# A minibinder for 2,3-dehydroadipyl-CoA hydratase

The surface that this binder covered on 2,3-dehydroadipyl-CoA hydratase combined exposed loop backbone, nonpolar side chains and a helix bearing positive charges. The binder had 72 residues, forming three helices and a short C-terminal tail.

Target sequence: MSNFLVVRQGDTERWTLNDPATRNALSDGMVVALFEACLRAKADASLRTVVLTGGGGAFCAGGSLGHFASAIGQPLAEGAHDPLVDANRAFGDVLHALTELPQLLVVAVDGPALGGGFGLACCGDVVLATQRSVFATPEVTLGLPPAQIAPFVWRRLGDRAARDCLLSGRHFSASEACDLGLVNDVVADGEMEAALADTLARHRLAAPGALAATKQLLRRLHGPLPDLRDEAAIAFASALRGPEAAAGLKAFVRKQPAPWVEGGA

Starting binder: GELTPVQRRIREELEDVFPFLERVTEDEEELAEVRREFREAFEDIQRVADEGSSPEGIQRLLDKHQPYLVSF

All structures and outcomes here were predicted by a model, not measured, and real binding may differ. Each round mutated the binder's parent sequence, meaning the best design up to that point, and was judged against it.

## The helices and the tail

In round 1, Ile10→Leu yielded a binder predicted to grip the target about as firmly as the parent sequence. Isoleucine on helix 1 had rested against target Ala21, which its isomer only grazed. That contact seemed to matter little, and the mutation was not kept.

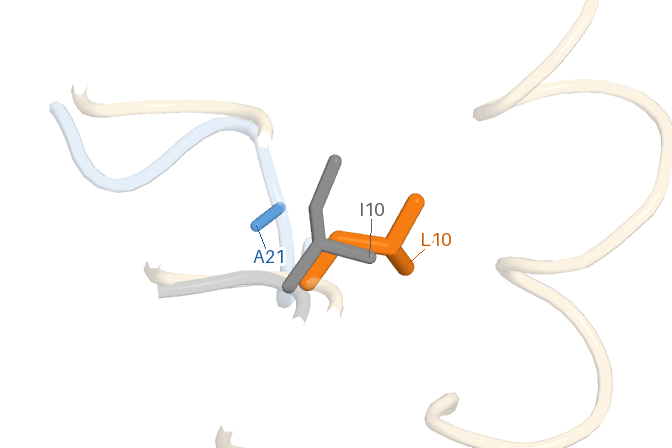
Ile10→Leu beside target Ala21, with the old side chain gray, the new one orange and target residues blue. Here and below, any dashes link polar atoms that lie close in one sampled model; only those that persist from model to model count as bonds in the text.

For the Phe18→Leu + Val34→Ile + His65→Tyr variant of round 2, computed affinity held steady. On helix 2, isoleucine lay against target Arg254 just as valine had, while binder positions 18 and 65 made no stable target contact in either form. The parent sequence stayed.

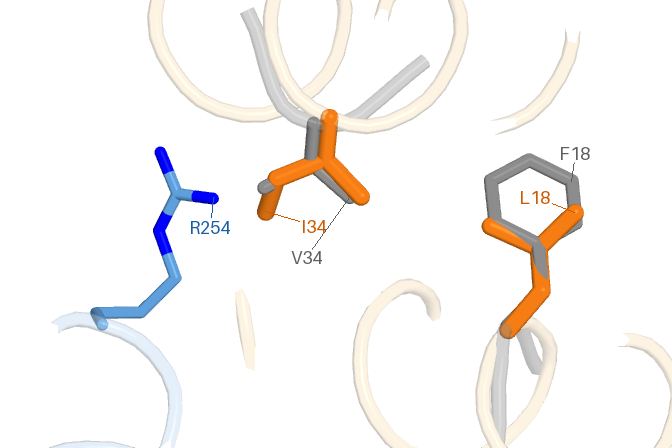
Val34→Ile and Phe18→Leu, with target Arg254.

Round 3 changed the tail by Val70→Pro, and the predicted outcome for binding was essentially no change. Valine had brushed target Leu65 and Phe252, whereas proline settled against both and target Leu249. Hydrogen bonds lost from binder Glu30 and Tyr68 may have offset the closer fit, and valine remained.

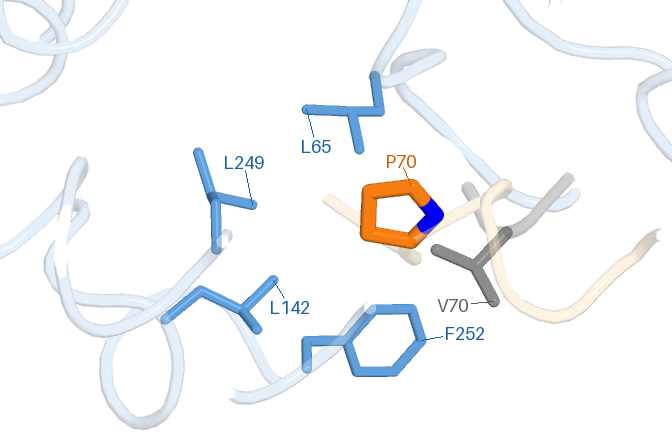
Val70→Pro near target Leu65, Leu142, Leu249 and Phe252, with the old binder overlaid on the new pose.

In the Phe20→Leu variant of round 4, modelled recognition of the target was poorer. The ring on helix 1 had spanned target Leu65, Ala69, Ile72, Leu249 and Lys250, and leucine lost the last two. It was probably too small to bridge both target segments, so phenylalanine was retained.

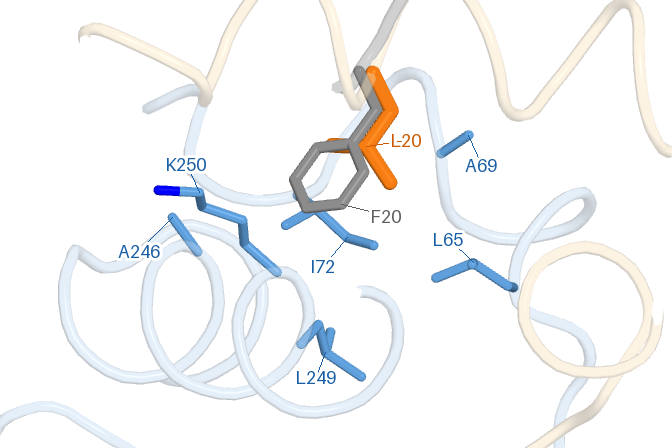
Phe20→Leu among target Leu65, Ala69, Ile72, Ala246, Leu249 and Lys250.

In round 5, Val70→Ala gave a binder expected to hold the target more firmly. In place of valine's glancing contacts, alanine sat against target Phe252 and formed a backbone hydrogen bond with target Leu65. Removing the branched side chain may have let the main chains approach. This variant became the parent sequence.

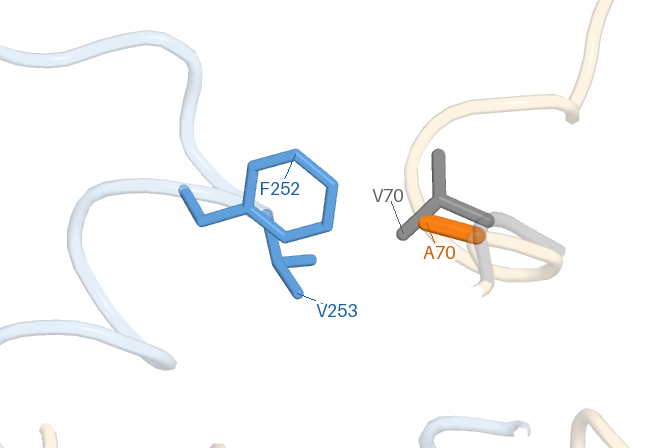
Val70→Ala beside target Phe252 and Val253.

For Pro19→Ala + His65→Tyr + Ala70→Pro, in round 6, predicted affinity improved. Binder Pro70 exchanged alanine's hydrogen bond, which proline cannot donate, for nonpolar contact across target Leu65, Leu249 and Phe252. Binder positions 19 and 65 had no lasting target contact, although removing a proline could have steadied helix 1. No single mutation could be credited, particularly as Pro70 had been neutral in round 3. All three were carried forward.

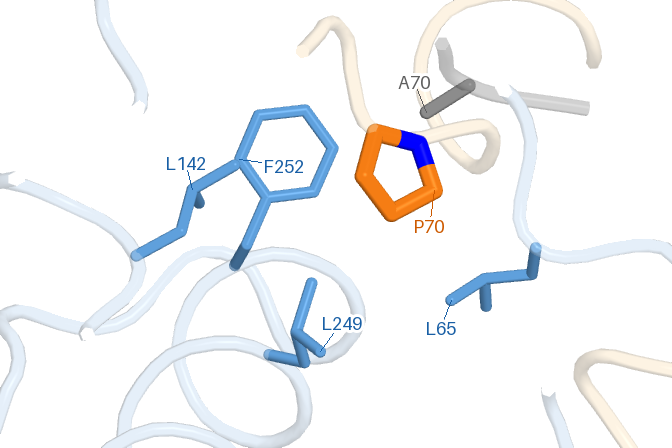
Ala70→Pro with target Leu65, Leu142, Leu249 and Phe252.

## The tail's pocket and the flanking helices

Round 7 introduced Ile10→Thr + Leu69→Tyr + Phe72→Tyr, and the computed outcome was a decline in binding. Binder Phe72 had occupied a pocket lined by target Leu65, Leu142, Leu144 and Phe236, among others. Tyrosine stayed there and hydrogen-bonded to the backbone of target Ser64, but lost target Leu65 and Leu142. Binder Tyr69 loosened contact with target Thr22, while position 10 remained marginal. New polar bonding apparently failed to repay the lost packing, and the variant was dropped.

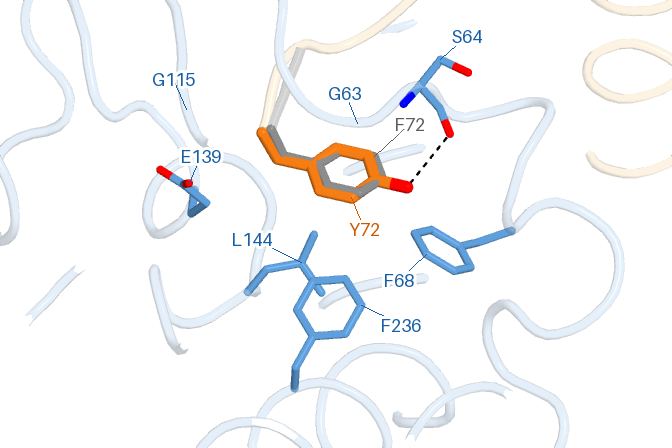
Phe72→Tyr among target Gly63, Ser64, Phe68, Glu139, Leu144 and Phe236.

In round 8, the Pro70→Trp variant was predicted to recognize the target far more poorly. Tryptophan kept target Phe252 but left target Leu65 and Leu249 for target Arg23. The indole was probably too bulky for the nonpolar recess, and proline stayed.

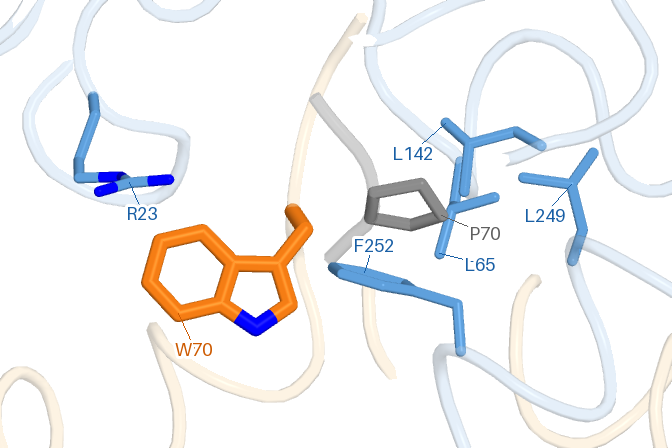
Pro70→Trp with target Arg23, Leu65, Leu142, Leu249 and Phe252.

Val17→Trp + Glu30→Trp + Phe72→Val, in round 9, yielded a binder with a much weaker modelled grip. Binder Trp17 touched more of the target than valine had, but Trp30 forfeited salt bridges to target Lys250 and Arg254. Binder Val72 no longer reached target Leu142, Leu144 or Phe236. Both the missing charge and the underfilled pocket were plausible causes, and nothing was kept.

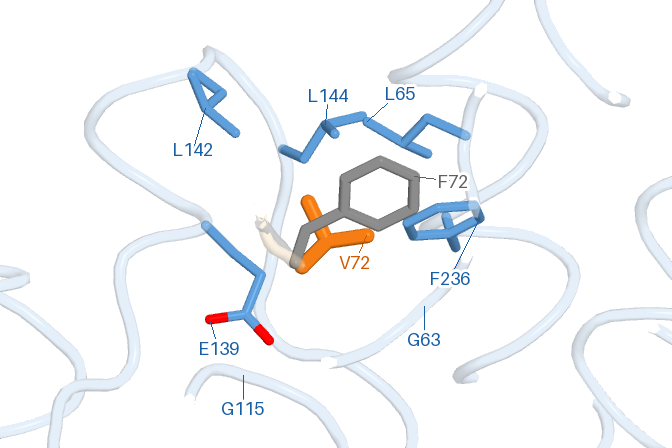
Phe72→Val with target Gly63, Leu65, Glu139, Leu142, Leu144 and Phe236.

For the Asp16→Gln + Val34→Ala + Phe72→Asn variant of round 10, expected affinity fell steeply. Binder Gln16 still met target Gly66, while Ala34 scarcely reached target Arg254. Binder Asn72 left the pocket entirely and only skimmed target His171, suggesting that a small amide was ill suited to the nonpolar lining. The parent sequence stood.

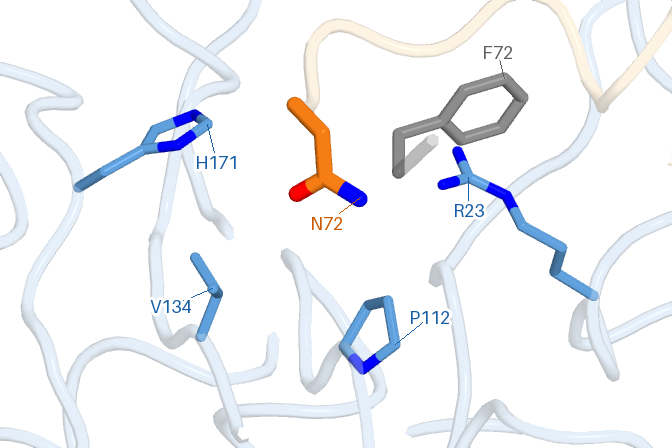
Phe72→Asn with target Arg23, Pro112, Val134 and His171, the old binder superimposed on the new pose.

Round 11 brought Leu62→Phe + Leu69→Met + Ser71→Tyr, with a large decline in predicted binding. Binder Ser71 had hydrogen-bonded to target Arg23 and touched target Leu114; tyrosine instead leaned on target Arg23 and Ala61. Binder Met69 lost target Thr22, and Phe62 on helix 3 traded target Pro20 for target Arg23. The larger residues may have crowded this loop, and none was retained.

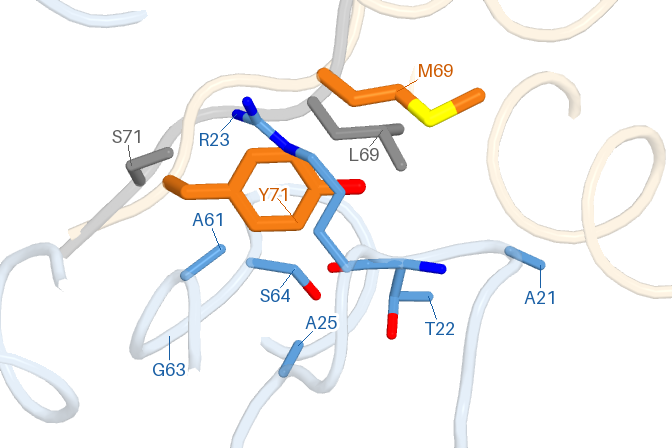
Ser71→Tyr and Leu69→Met near target Ala21, Thr22, Arg23 and Ala61.

In the Glu13→Asp + Glu30→Gln + Ser71→Val variant of round 12, computed recognition was far poorer. The binder's shorter Asp13 hardly reached target Thr22, and neutral Gln30 lost the salt bridges to target Lys250 and Arg254. Binder Val71, lacking a hydroxyl, moved from target Arg23 to target Leu65, Leu142, Leu249 and Phe252. The new contacts seemingly could not replace the polar ones, and the variant was set aside.

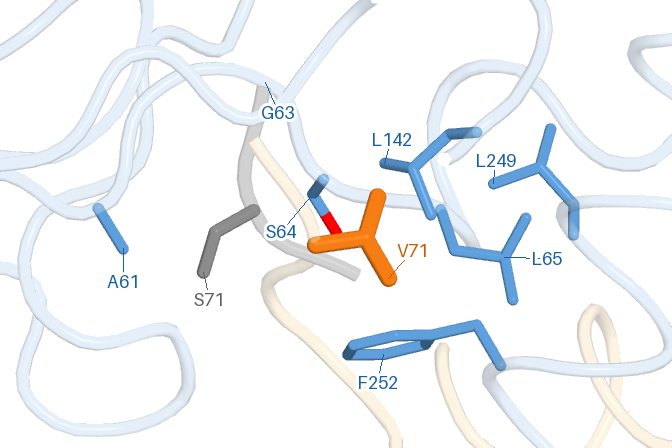
Ser71→Val among target Gly63, Leu65, Leu142, Leu249 and Phe252.

## The face of helix 1 and the C-terminus

In round 13, Asp16→Ala + Leu21→Val + Val34→Ile produced a binder predicted to grip more firmly than the parent sequence. Binder Asp16 had lain against target Gly66, which alanine merely brushed. Binder Val21 kept target Lys250 and Val253 but released target Arg254, which Ile34 still contacted. Binder Thr25 gained a hydrogen bond to target Lys250, but the contacts did not clearly explain the gain. The three mutations entered the parent sequence together.

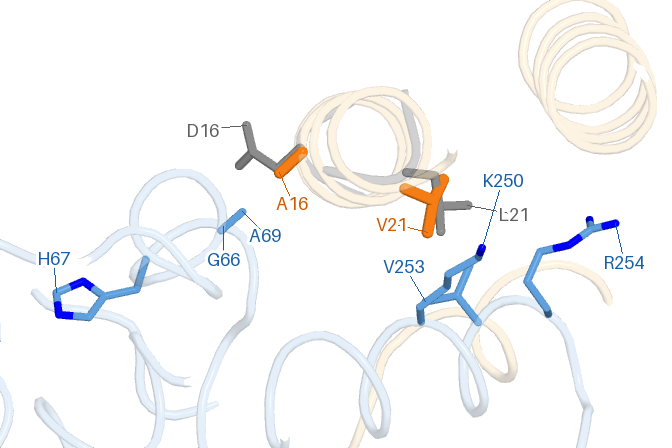
Leu21→Val and Asp16→Ala with target Gly66, Ala69, Lys250, Val253 and Arg254.

For Glu13→Pro + Val24→Gly + Ser71→Tyr, in round 14, modelled affinity declined sharply. Binder Glu13 had hydrogen-bonded to target Ser64 and Gly66, whereas proline made no steady contact. Binder Gly24 replaced packing against target Lys250 with a backbone hydrogen bond, and Tyr71 again lost the bond to target Arg23. Proline and glycine may also have destabilized helix 1. The variant was discarded.

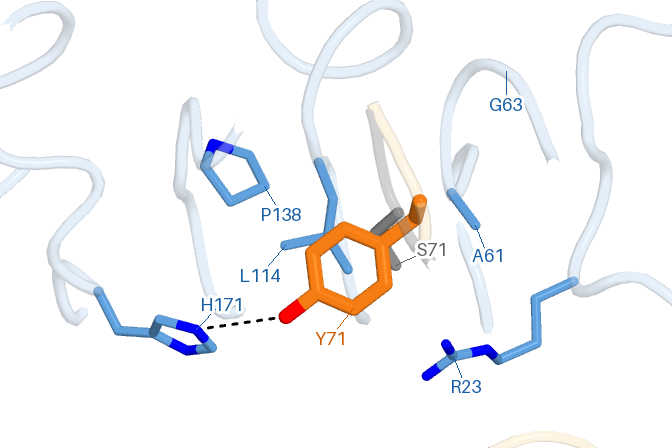
Ser71→Tyr with target Arg23, Ala61, Gly63 and Leu114.

Round 15 made the change Phe72→Ile, and predicted binding was about the same. Isoleucine touched less of the pocket but preserved backbone hydrogen bonds to target Gly63 and Gly116. Unlike valine in round 9, it also reached target Leu144 and Phe236. Nonpolar reach thus seemed more important than aromaticity, although phenylalanine remained in the parent sequence.

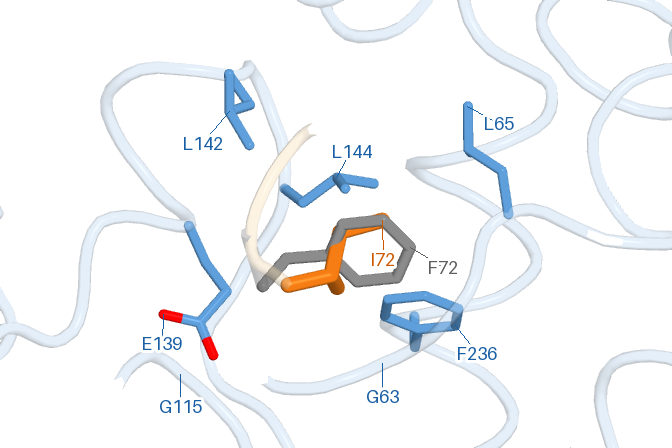
Phe72→Ile among target Gly63, Leu65, Leu142, Leu144 and Phe236.

In the Val6→Phe + Arg9→Leu + Val24→Tyr variant of round 16, recognition was expected to be much poorer. Binder Phe6 added contact with target Pro20, and Tyr24 hydrogen-bonded to target Ile72, Gly73 and Gln74. Binder Leu9, however, lost arginine's salt bridge to target Asp19 and most of its packing. That was a plausible cause, though untested alone, and the mutations were dropped.

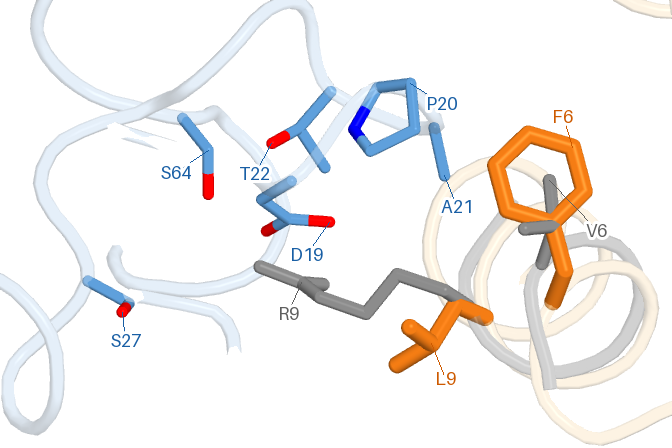
Arg9→Leu and Val6→Phe beside target Asp19, Pro20, Ala21 and Thr22.

In round 17, Pro70→Ala yielded a binder computed to grip less firmly. Alanine left target Leu65, Leu249 and Phe252 for target Thr22, without recovering its backbone hydrogen bond from round 5. Its value therefore appeared to depend on the surrounding sequence, and proline was kept.

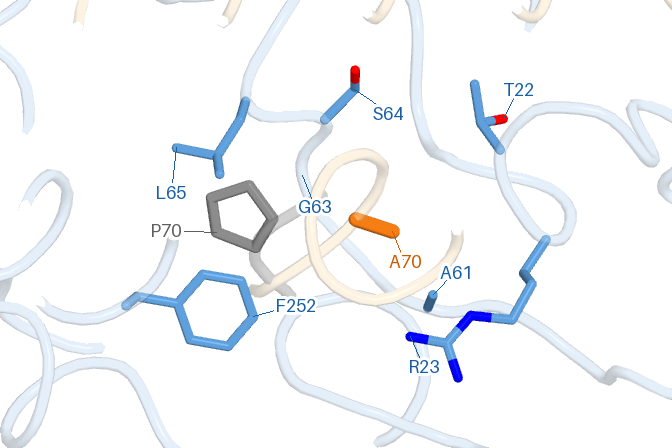
Pro70→Ala with target Thr22, Arg23, Gly63, Leu65 and Phe252.

## The whole interface

The best design came from round 13 and was predicted to bind far better than the start. It carried Asp16→Ala + Pro19→Ala + Leu21→Val + Val34→Ile + His65→Tyr + Val70→Pro.

Final binder: GELTPVQRRIREELEAVFAFVERVTEDEEELAEIRREFREAFEDIQRVADEGSSPEGIQRLLDKYQPYLPSF

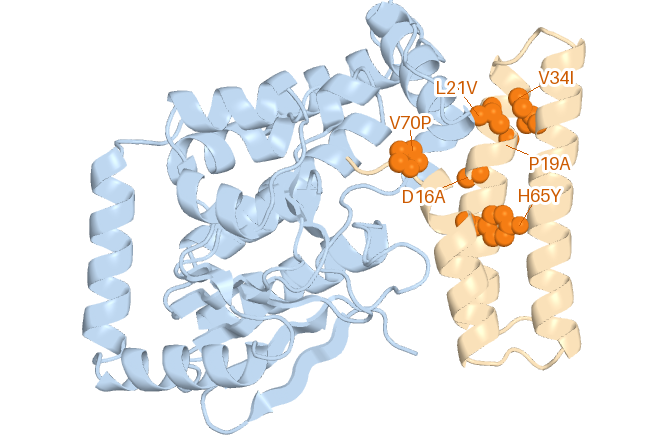
The final complex, with the target pale blue, the binder pale orange and side chains that differ from the start as orange spheres.

The predictions favored a closely fitted binder tail: compact Pro70 against target Leu65, Leu249 and Phe252, small polar Ser71 beside target Arg23, and phenylalanine or isoleucine at position 72 reaching target Leu144 and Phe236. On the helices, they preferred the bridging ring of Phe20 to leucine. They also favored designs that kept binder Arg9 opposite target Asp19, Glu13 beside target Ser64, and Glu30 facing target Lys250 and Arg254, although these three, like Ser71, were only changed in combination.

The clearest thing to avoid was tryptophan at binder position 70. With less certainty about individual causes, the predictions also disfavored small or polar residues at 72, larger side chains at 71, helix breakers along helix 1 and the removal of paired charges.